# Substitutions in an antibody Fv against a Rhizobium LuxR-related regulator

The target is a LuxR C-terminal-related transcriptional regulator from Rhizobium, possibly just one domain of it. The site lies toward its C-terminal end, where loops and a helix present a mix of hydrophobic and basic side chains.

Target sequence: MSAEVWTKKDFDELLRMWIDGKTTVQIAEELGRTPRAVSTKGSRLGLFSLTQQELAEPGVAVRTCLNPVNPHPFVSAGKWNRTCITCKQTQIFQAA

Starting Fv: VH: QVQLQQSGPGLVKPSGTLSLTCAVSGASSLEYYGWSWVRQSPGRGLEWIGGIFEDGDTDYSPSLKSRVTMSVDQPKNQFSLHLTSVTAADTAVYYCARLNLGFDYWGQGTLVTVSS VL: DIQLTQSPSSLSVSVGDRVTITCRASQAIGDALAWYQQKPGKAPKLLLYAADKLESGVPSRFSGSGSGTDFTLTISSLQPEDFATYYCQHSRNGIFFGGGTKVEIK

Predicted starting complex, target first:
Amino acid sequence: MSAEVWTKKDFDELLRMWIDGKTTVQIAEELGRTPRAVSTKGSRLGLFSLTQQELAEPGVAVRTCLNPVNPHPFVSAGKWNRTCITCKQTQIFQAA
Amino acid sequence: QVQLQQSGPGLVKPSGTLSLTCAVSGASSLEYYGWSWVRQSPGRGLEWIGGIFEDGDTDYSPSLKSRVTMSVDQPKNQFSLHLTSVTAADTAVYYCARLNLGFDYWGQGTLVTVSS
Amino acid sequence: DIQLTQSPSSLSVSVGDRVTITCRASQAIGDALAWYQQKPGKAPKLLLYAADKLESGVPSRFSGSGSGTDFTLTISSLQPEDFATYYCQHSRNGIFFGGGTKVEIK
């Protein structure tokens, strides 16, 4: 269970249920995961660094960070936000 | 180093179609980042026209979307702007730009004049 | 549409002055705001992104602050190369630019 790959659908459901106010325990039950796996994935998405009100704003979604070396899911603030801040600050995305 | 090079005619007749192309060179691929067109006219400031996302989806400024199309030529690493039914109000400097939490690379700009 | 209002529209300053430019959004945009510098005949240059993150290669005298609706660009000690027009831009629900602030020599 906890070793299984998370799909885009799983991340979308995680975001939706978190915005709806479900706890990590409730989300884990619905996804067939452990609460620890939900908390770990939520943290890696940047889910918990935003309020639920900010997450509910139009355009917020889980998107793929455009790091060509390590594409990964993240909570994106809008359609035109396609790189997470951490990746932008790494050498691969910084100007020469 | 990433560079954006613009090409296309600088003079367009009223009711015609404005067409510009942006060629991307360096390490960047069109499969990554957002790719946009922005224009600037005297006294009106900067105006986003539209863009292409990494997944091929497009989005256009609401005020222009009925007249705008954009396209990608991935083998050539180029993307293009087409603005139809132009008037004098469309006279501006047109820029292509890469979106990466802000527009971090810009083309050199092309003045397009709409005149009889 | 979320509109951006910059103020002032222009200011006259001297080298060494502290310069403050504001950008106000008509609705909350979180930290989805960028700042640009533009000199005549040139494309805009990105200075800051995500409200307060400095773009690589931009001098540390440039800083940003704010979240939600009220944002500020500060130049701590103006240099001769800093005379330019400055724009804010948000990317929350579309992409929109502020009207610009011209910083010119006194």
């Amino acid at each position: 269970m906890s070793a299984e790959v998370w799909t885009k659908k799983d991340f979308d459901e995680l975001l939706r249920m978190w915005i709806d106010g479900k706890t990590t325990v409730q989300i884990a039950e619905e996804l067939g995961r452990t609460p620890r796996a939900v908390s770990t994935k939520g943290s890696r998405l940047g889910l918990f660094s935003l309020t639920q009100q900010e997450l509910a704003e139009p355009g917020v979604a889980v998107r793929t960070c455009l790091n060509p070396v390590n594409p990964h899911p993240f909570v994106s603030a809008g359609k035109w936000n396609r790189t997470c801040i951490t990746c932008k600050q790494t050498q691969i995305f910084q100007a020469a | 180093q990433v560079q954006l090079q613009q090409s296309g005619p600088g003079l367009v007749k009223p009711s015609g179609t404005l067409s510009l192309t942006c060629a991307v060179s360096g390490a960047s691929s069109l499969e990554y980042y957002g790719w946009s067109w922005v224009r600037q006219s005297p006294g009106r400031g900067l105006e986003w026209i539209g863009g292409i996302f990494e997944d091929g989806d497009t989005d256009y400024s609401p005020s222009l979307k009925s007249r705008v199309t954009m396209s990608v030529d991935q083998p050539k690493n180029q993307f293009s702007l087409h603005l139809t039914s132009v008037t004098a109000a469309d006279t501006a400097v047109y820029y292509c730009a890469r979106l990466n939490l802000g527009f971090d690379y810009w083309g050199q700009g092309t003045l397009v004049t709409v005149s009889s | 549409d979320i509109q951006l209002t910059q103020s002032p529209s222009s200011l006259s300053v001297s080298v060494g002055d502290r310069v403050t430019i504001t950008c106000r959004a008509s609705q909350a945009i979180g930290d989805a705001l960028a700042w640009y510098q533009q000199k005549p005949g040139k494309a805009p240059k990105l200075l800051l992104y995500a409200a307060d993150k400095l773009e690589s290669g931009v001098p540390s005298r440039f800083s940003g602050s704010g979240s939600g609706t009220d944002f500020t660009l500060t130049i701590s000690s103006l240099q001769p190369e800093d005379f330019a027009t400055y724009y804010c831009q948000h990317s929350r629900n579309g992409i929109f630019f502020g009207g610009g602030t011209k910083v010119e020599i006194k």

HC and LC mark the antibody's heavy and light chains, and numbering runs sequentially along each chain, not by an antibody scheme. Every structure and binding effect here is computed rather than measured.

## Round 1: LC A50K

LC Ala50, in CDR-L2, rests against target Ile85. When A50K is introduced, the complex is predicted to be weaker. No reliable pose emerges, but a long, charged lysine probably suits this hydrophobic spot poorly. The starting Fv remains the working design.

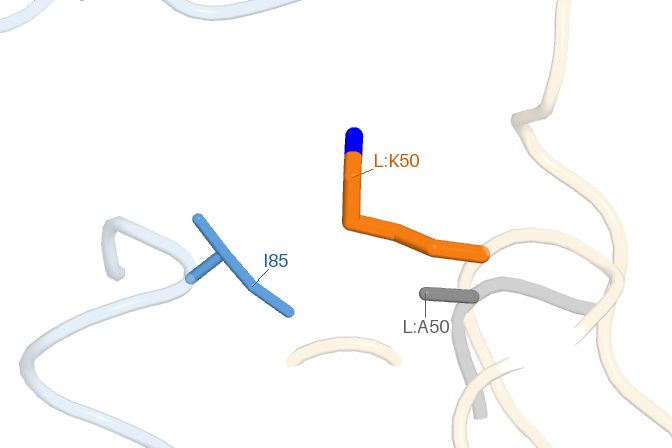
LC A50K beside target Ile85, with the old side chain gray, the new one orange and the target blue. Dashes in these pictures mark polar contacts in a single prediction; the text goes by what most predictions agree on, which may be fewer bonds.

## Round 2: HC T58E/N100G and LC S56D

HC Asn100, in CDR-H3, hydrogen-bonds to target Thr83 and makes a backbone hydrogen bond with target Lys88. HC Thr58 and LC Ser56 only graze target Lys79 and Gln94, respectively. Should these substitutions be adopted, the target is expected to be held far more weakly, so they are dropped. The pose is uncertain, and either the lost asparagine or the added charges could be responsible.

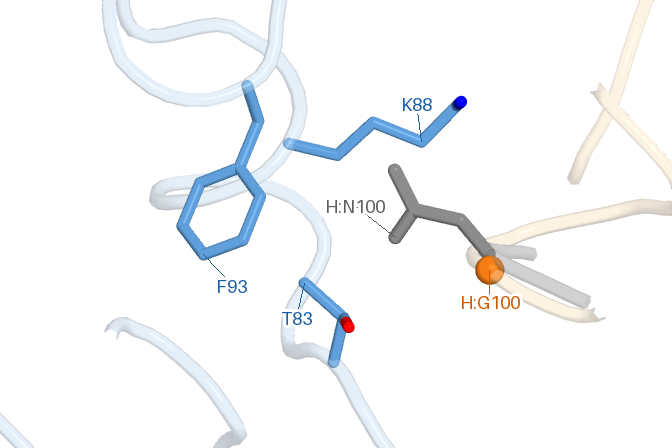
HC N100G laid onto the earlier design's pose, with target Thr83, Lys88 and Phe93.

## Round 3: HC Y33S/F53M/D104V

HC Tyr33 (CDR-H1) contacts target Phe93, HC Phe53 (CDR-H2) covers target Lys79, Trp80 and Arg82, and HC Asp104 (CDR-H3) pairs with target Lys88. The computed verdict is roughly neutral for binding, and the working design stays.

Methionine keeps the phenylalanine's partners and serine meets target Arg82, while the salt bridge and HC Tyr32's contact with target Pro68 disappear. The losses may be minor, or offset by the gains.

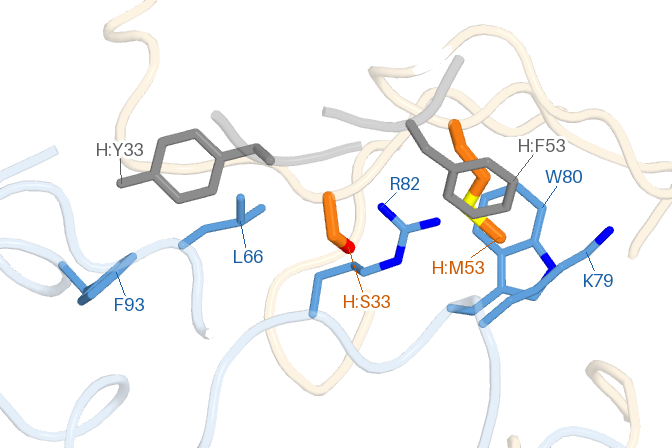
HC F53M and Y33S among target Lys79, Trp80, Arg82 and Phe93.

## Round 4: HC G51L and LC S56T/I95V

LC Ile95, in CDR-L3, lies against target Trp80, which HC Gly51 in CDR-H2 only brushes. LC Ser56 skims target Gln94. With these substitutions, the modelled complex is about as tight as before, and none is kept.

Leucine and valine both contact target Trp80, while threonine finds no steady partner. HC Phe53 loses target Lys79 and Trp80, so one set of contacts may simply replace another.

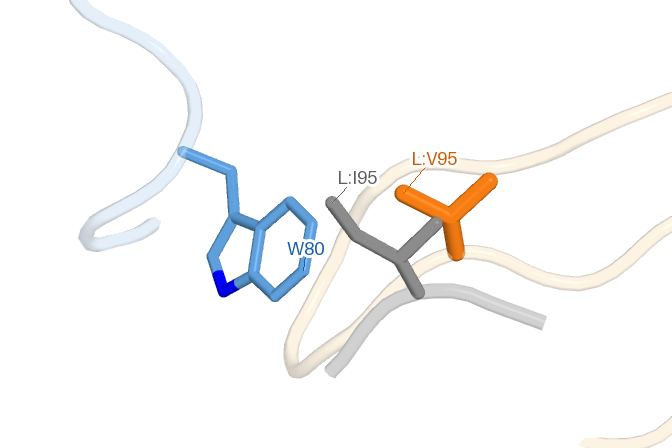
LC I95V next to target Trp80.

## Round 5: HC N100G

This time HC Asn100, with its hydrogen bonds to target Thr83 and Lys88, changes alone. Should N100G be adopted, the predicted hold on the target is far weaker, so asparagine stays.

There is no trustworthy pose, but this substitution is enough to account for round 2. Glycine removes a polar side chain and may also make CDR-H3 too flexible.

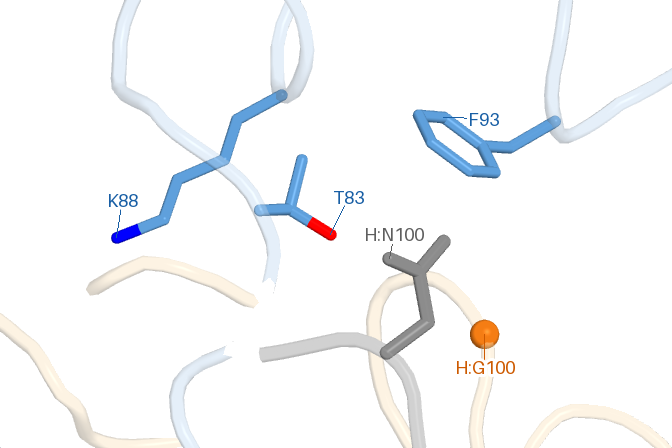
HC N100G with target Thr83, Lys88 and Phe93.

## Round 6: HC L99Y/N100D and LC D31N

In CDR-H3, HC Leu99 leans on target Trp80 and HC Asn100 bonds to target Thr83 and Lys88. LC Asp31, in CDR-L1, scarcely reaches target Ile85. The predicted verdict is about neutral, leaving the working design unchanged.

Tyrosine stays on the tryptophan, and the new aspartate keeps both hydrogen bonds while adding a salt bridge to target Lys88. That extra charge pair brings no evident net gain.

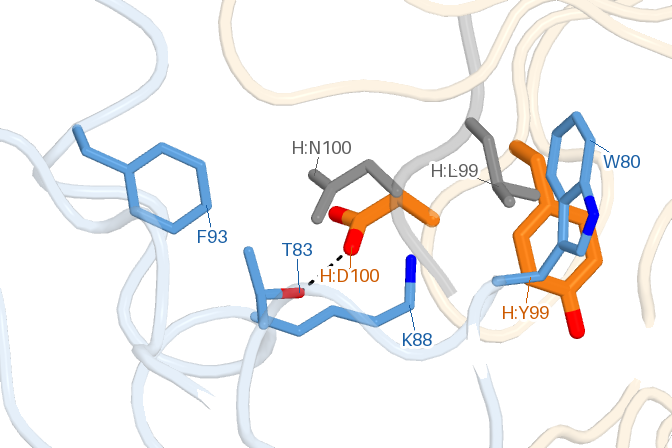
HC N100D and L99Y with target Trp80, Thr83 and Lys88.

## Round 7: HC N100D and LC K53N

HC Asn100 bonds to target Thr83 and Lys88, while LC Lys53 in CDR-L2 lightly touches target Ile85 and Gln89. When both are replaced, the complex is predicted to be weaker, and the pair is set aside.

The Fv cannot be placed with confidence. Aspartate may cost more to desolvate than it earns back, although LC K53N could also contribute.

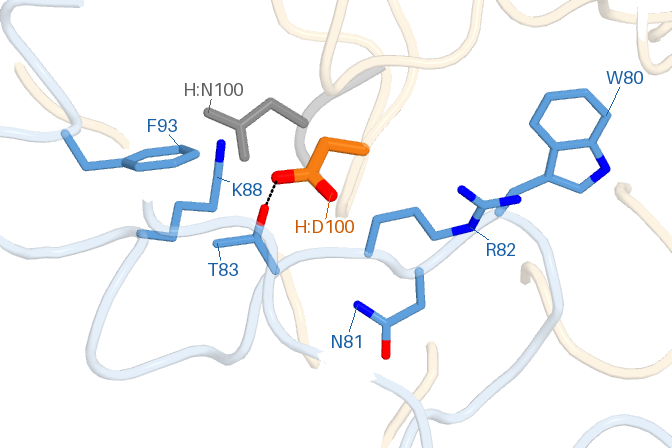
HC N100D near target Trp80, Thr83, Lys88 and Phe93.

## Round 8: HC L99Y

HC Leu99, which contacts target Trp80, now changes by itself. Should L99Y be adopted, the target is expected to be held more tightly, and it enters the working design.

The partner is the same, so the likely gain is a broader, aromatic surface against the indole. In hindsight, its companions in round 6 probably cancel that benefit.

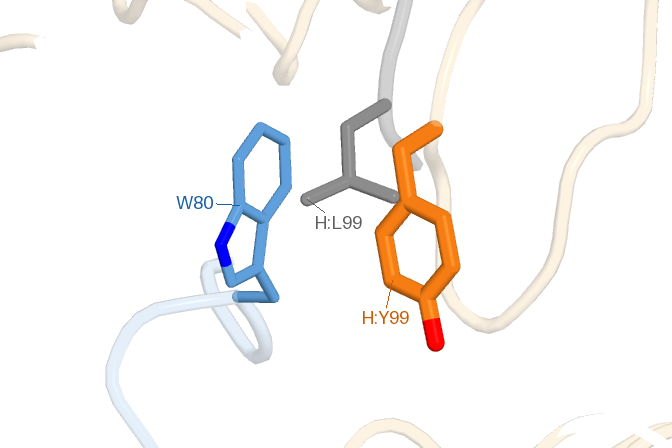
HC L99Y against target Trp80.

## Round 9: HC Y32K/Y99D and LC S91R

HC Tyr32, in CDR-H1, sits on target Pro68. HC Tyr99 presses against target Trp80, which LC Ser91 in CDR-L3 just reaches. The computed verdict is destabilizing for binding, so nothing carries forward.

Lysine keeps target Pro68 and adds Phe93 and the Ile92 backbone, and arginine hydrogen-bonds to target Asn81 and the Trp80 backbone. However, aspartate hardly meets the tryptophan, and HC Asn100 loses target Thr83. The lost aromatic packing plausibly outweighs the new polar contacts.

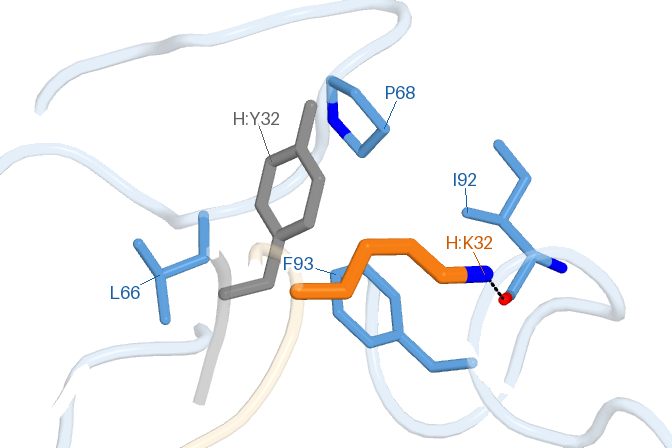
HC Y32K with target Pro68, Ile92 and Phe93.

## Round 10: HC Y32L/L101Y and LC G30M

HC Tyr32 contacts target Pro68, HC Leu101 in CDR-H3 lies across target Ile85 and Lys88, and LC Gly30 in CDR-L1 grazes target Glu54. When the three substitutions go in, the modelled complex is tighter, and all join the working design.

HC Tyr101 packs along target Thr83, Cys84, Ile85 and Lys88, hydrogen-bonding to Asn81 and the backbones of Thr83 and Ile85. LC Met30 reaches target Glu54 and Ala77, and HC Leu32 keeps the proline. The tyrosine's mix of packing and polar bonds looks useful, but this round cannot divide the credit.

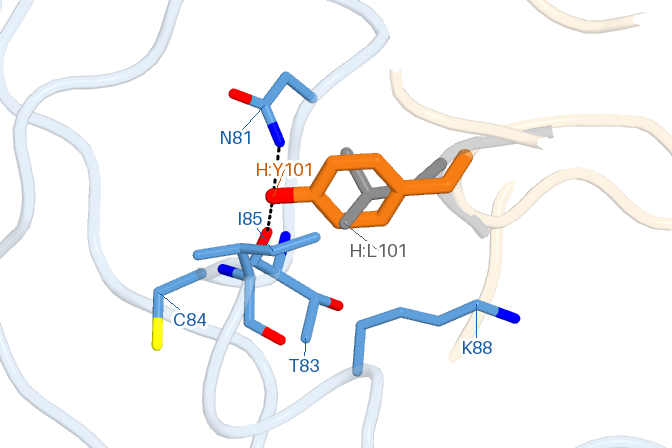
HC L101Y with target Asn81, Thr83, Cys84, Ile85 and Lys88.

## Round 11: HC G51E and LC S56V

HC Gly51 brushes target Trp80, and LC Ser56, in CDR-L2, now skims target Ala95. Should this pair be adopted, the predicted hold is far weaker, so it is discarded.

Valine gains target Gln94, but glutamate makes little contact. HC Leu32, Tyr33 and Trp48 lose target Pro68, Phe93 and Trp80, respectively. A charge crowded in near the target's tryptophan may be shifting the heavy chain.

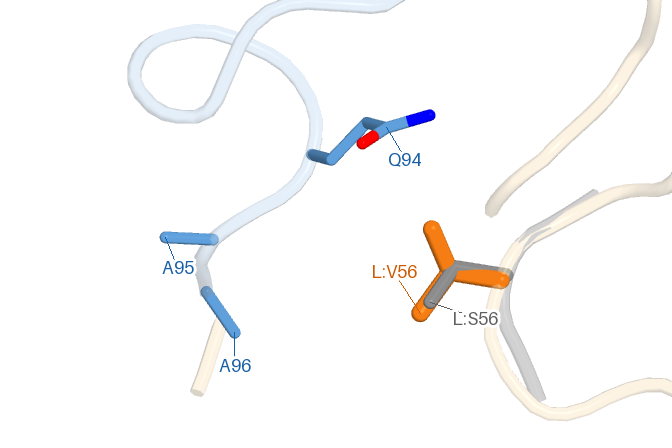
LC S56V beside target Gln94, Ala95 and Ala96.

## Round 12: LC Y49D/S56I

LC Tyr49, a framework residue, lies against target Ile85 and Lys88, while LC Ser56 has only its glancing contact with target Ala95. The predicted verdict is strongly destabilizing, and the working design stands.

Aspartate forms a salt bridge with target Lys88, and isoleucine meets target Gln94. The charge pair is probably a poor trade for a ring covering nonpolar surface, though neither substitution is tested alone.

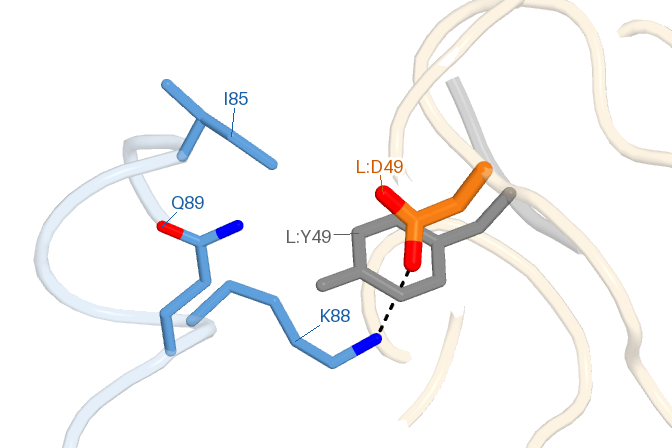
LC Y49D with target Ile85, Lys88 and Gln89.

## Round 13: HC F53W/Y99F

HC Phe53 spans target Lys79, Trp80 and Arg82, and HC Tyr99 also contacts that tryptophan. When F53W/Y99F is introduced, the complex is predicted to be tighter, and both are carried forward.

The partners do not change, so they alone do not explain the gain. A larger ring at HC 53 may cover them better, or HC 99 may do better without a hydroxyl to bury.

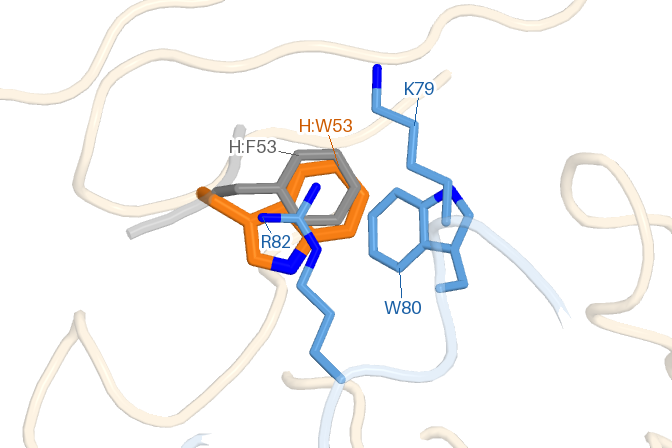
HC F53W with target Lys79, Trp80 and Arg82.

## Round 14: HC L32R/Y101N

HC Leu32 now touches target Pro68 and Phe93, and HC Tyr101 has its network from target Asn81 to Lys88. Should both be replaced, the target is expected to be held far more weakly, so neither substitution is kept.

Arginine trades its packing for a hydrogen bond to the target Leu66 backbone. Asparagine bonds to target Thr83 and touches Phe93, but seems too small to stand in for the ring.

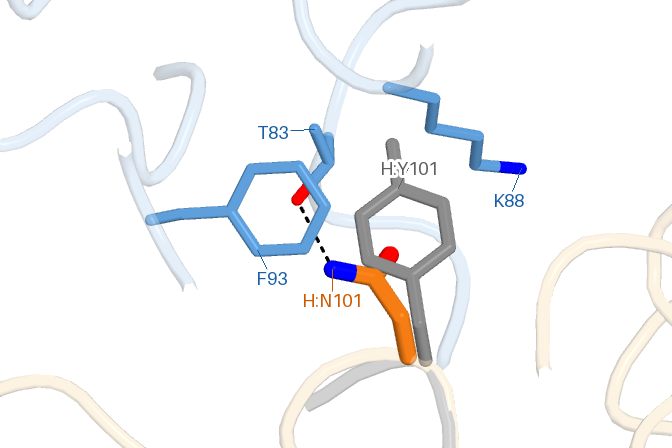
HC Y101N with target Thr83, Lys88 and Phe93, the old binder laid onto the new pose.

## Round 15: HC Y33Q and LC A50W/R92T

HC Tyr33 contacts target Phe93, and LC Ala50 now only grazes target Ile85. LC Arg92, in CDR-L3, lies along target Glu57 and bonds to the backbones of target Pro58 and Ala77. The computed verdict is destabilizing, and the set is dropped.

Tryptophan gains target Ala77 and Ile85, but glutamine has no steady partner and threonine keeps only target Glu57. Those losses probably exceed the gain.

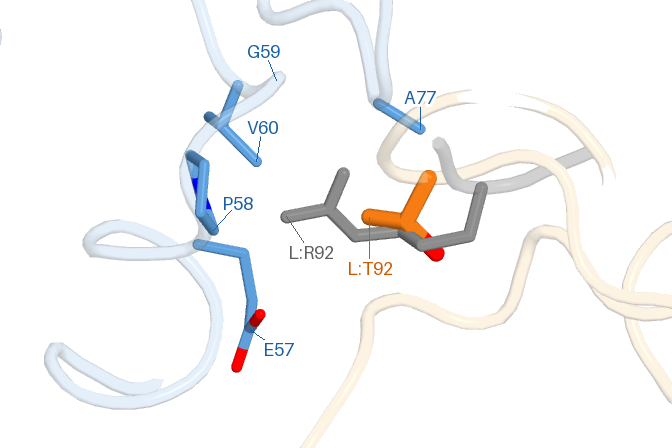
LC R92T with target Glu57, Pro58 and Ala77.

## Round 16: LC A32I

LC Ala32, in CDR-L1, has no consistent target contact. When A32I is introduced, predicted binding is essentially no different, and alanine stays. Isoleucine does reach target Ala77, but that contact is apparently worth little.

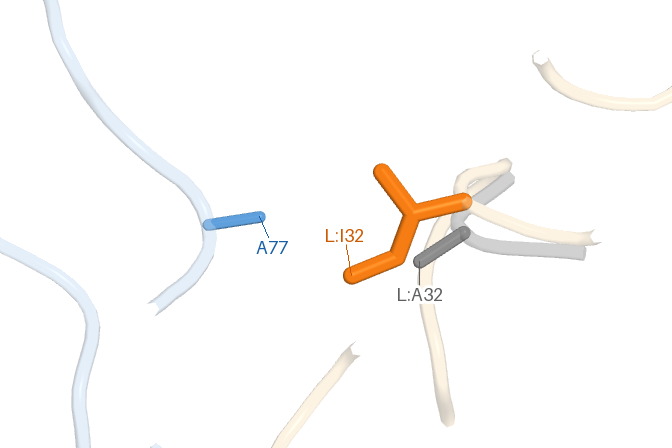
LC A32I beside target Ala77.

## Round 17: HC Y101K

HC Tyr101, which packs and hydrogen-bonds along the target between Asn81 and Lys88, changes alone. Should Y101K be adopted, the modelled hold is far weaker, so tyrosine stays.

Lysine still touches target Lys88 but bonds instead to target Gln94 and the Phe93 backbone. This isolates the tyrosine's importance and suggests that a flexible, charged chain cannot replace its fit.

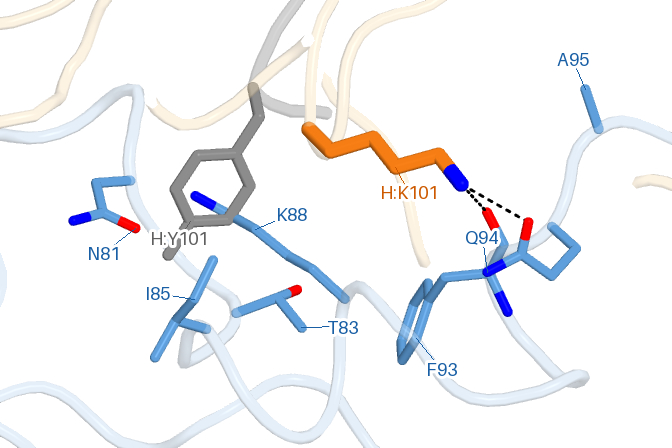
HC Y101K with target Asn81, Thr83, Ile85, Lys88, Phe93 and Gln94.

## Round 18: HC D59K and LC M30S/R92Y

HC Asp59, in CDR-H2, contacts target Lys79 and hydrogen-bonds to target Trp80. LC Met30 covers target Leu50, Glu54 and Ala77, and LC Arg92 engages target Glu57, Pro58 and Ala77. The predicted verdict is strongly destabilizing, and none is kept.

No dependable pose is available. Repulsion from target Lys79, lost methionine packing and lost arginine hydrogen bonds are all plausible causes.

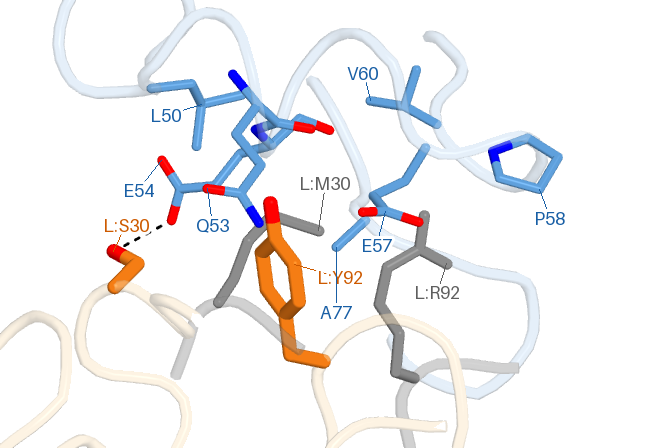
LC R92Y and M30S with target Leu50, Glu54, Glu57, Pro58 and Ala77.

## The final design: HC Y32L/F53W/L99F/L101Y and LC G30M

The best design overall is the one from round 13, which is predicted to bind far better than the starting Fv.

Final sequence: VH: QVQLQQSGPGLVKPSGTLSLTCAVSGASSLELYGWSWVRQSPGRGLEWIGGIWEDGDTDYSPSLKSRVTMSVDQPKNQFSLHLTSVTAADTAVYYCARFNYGFDYWGQGTLVTVSS VL: DIQLTQSPSSLSVSVGDRVTITCRASQAIMDALAWYQQKPGKAPKLLLYAADKLESGVPSRFSGSGSGTDFTLTISSLQPEDFATYYCQHSRNGIFFGGGTKVEIK

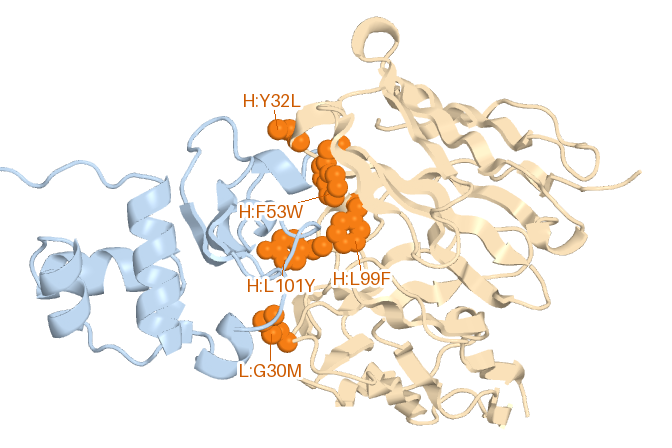
The whole final complex, with the target pale blue, the binder pale orange and side chains that differ from the start as orange spheres.

## What this target wants

The predictions favor a largely aromatic enclosure for target Trp80: HC Trp48, Trp53 and Phe99, completed by LC Ile95. They also favor tyrosine at HC 101, which combines packing with hydrogen bonds between target Asn81 and Lys88, with LC Tyr49 covering target Ile85 and Lys88 alongside. Asparagine is the preferred residue tried at HC 100, although it is not a main contact in the final model.

Around that core, where the evidence comes mostly from grouped substitutions and modelled contacts, the favored design has acidic HC Asp57 and Asp59 near target Lys79, hydrophobic HC Leu32 and Tyr33 over target Pro68 and Phe93, and long side chains at LC Met30 and Arg92 reaching target Ala77.

The predictions argue against glycine at HC 100 and lysine at HC 101 or LC 50. Less directly, they disfavor acids at HC 51, HC 99 and LC 49, and a positive charge at HC 59. Above all, they discourage giving up a well-packed ring in the core for a new salt bridge or hydrogen bond.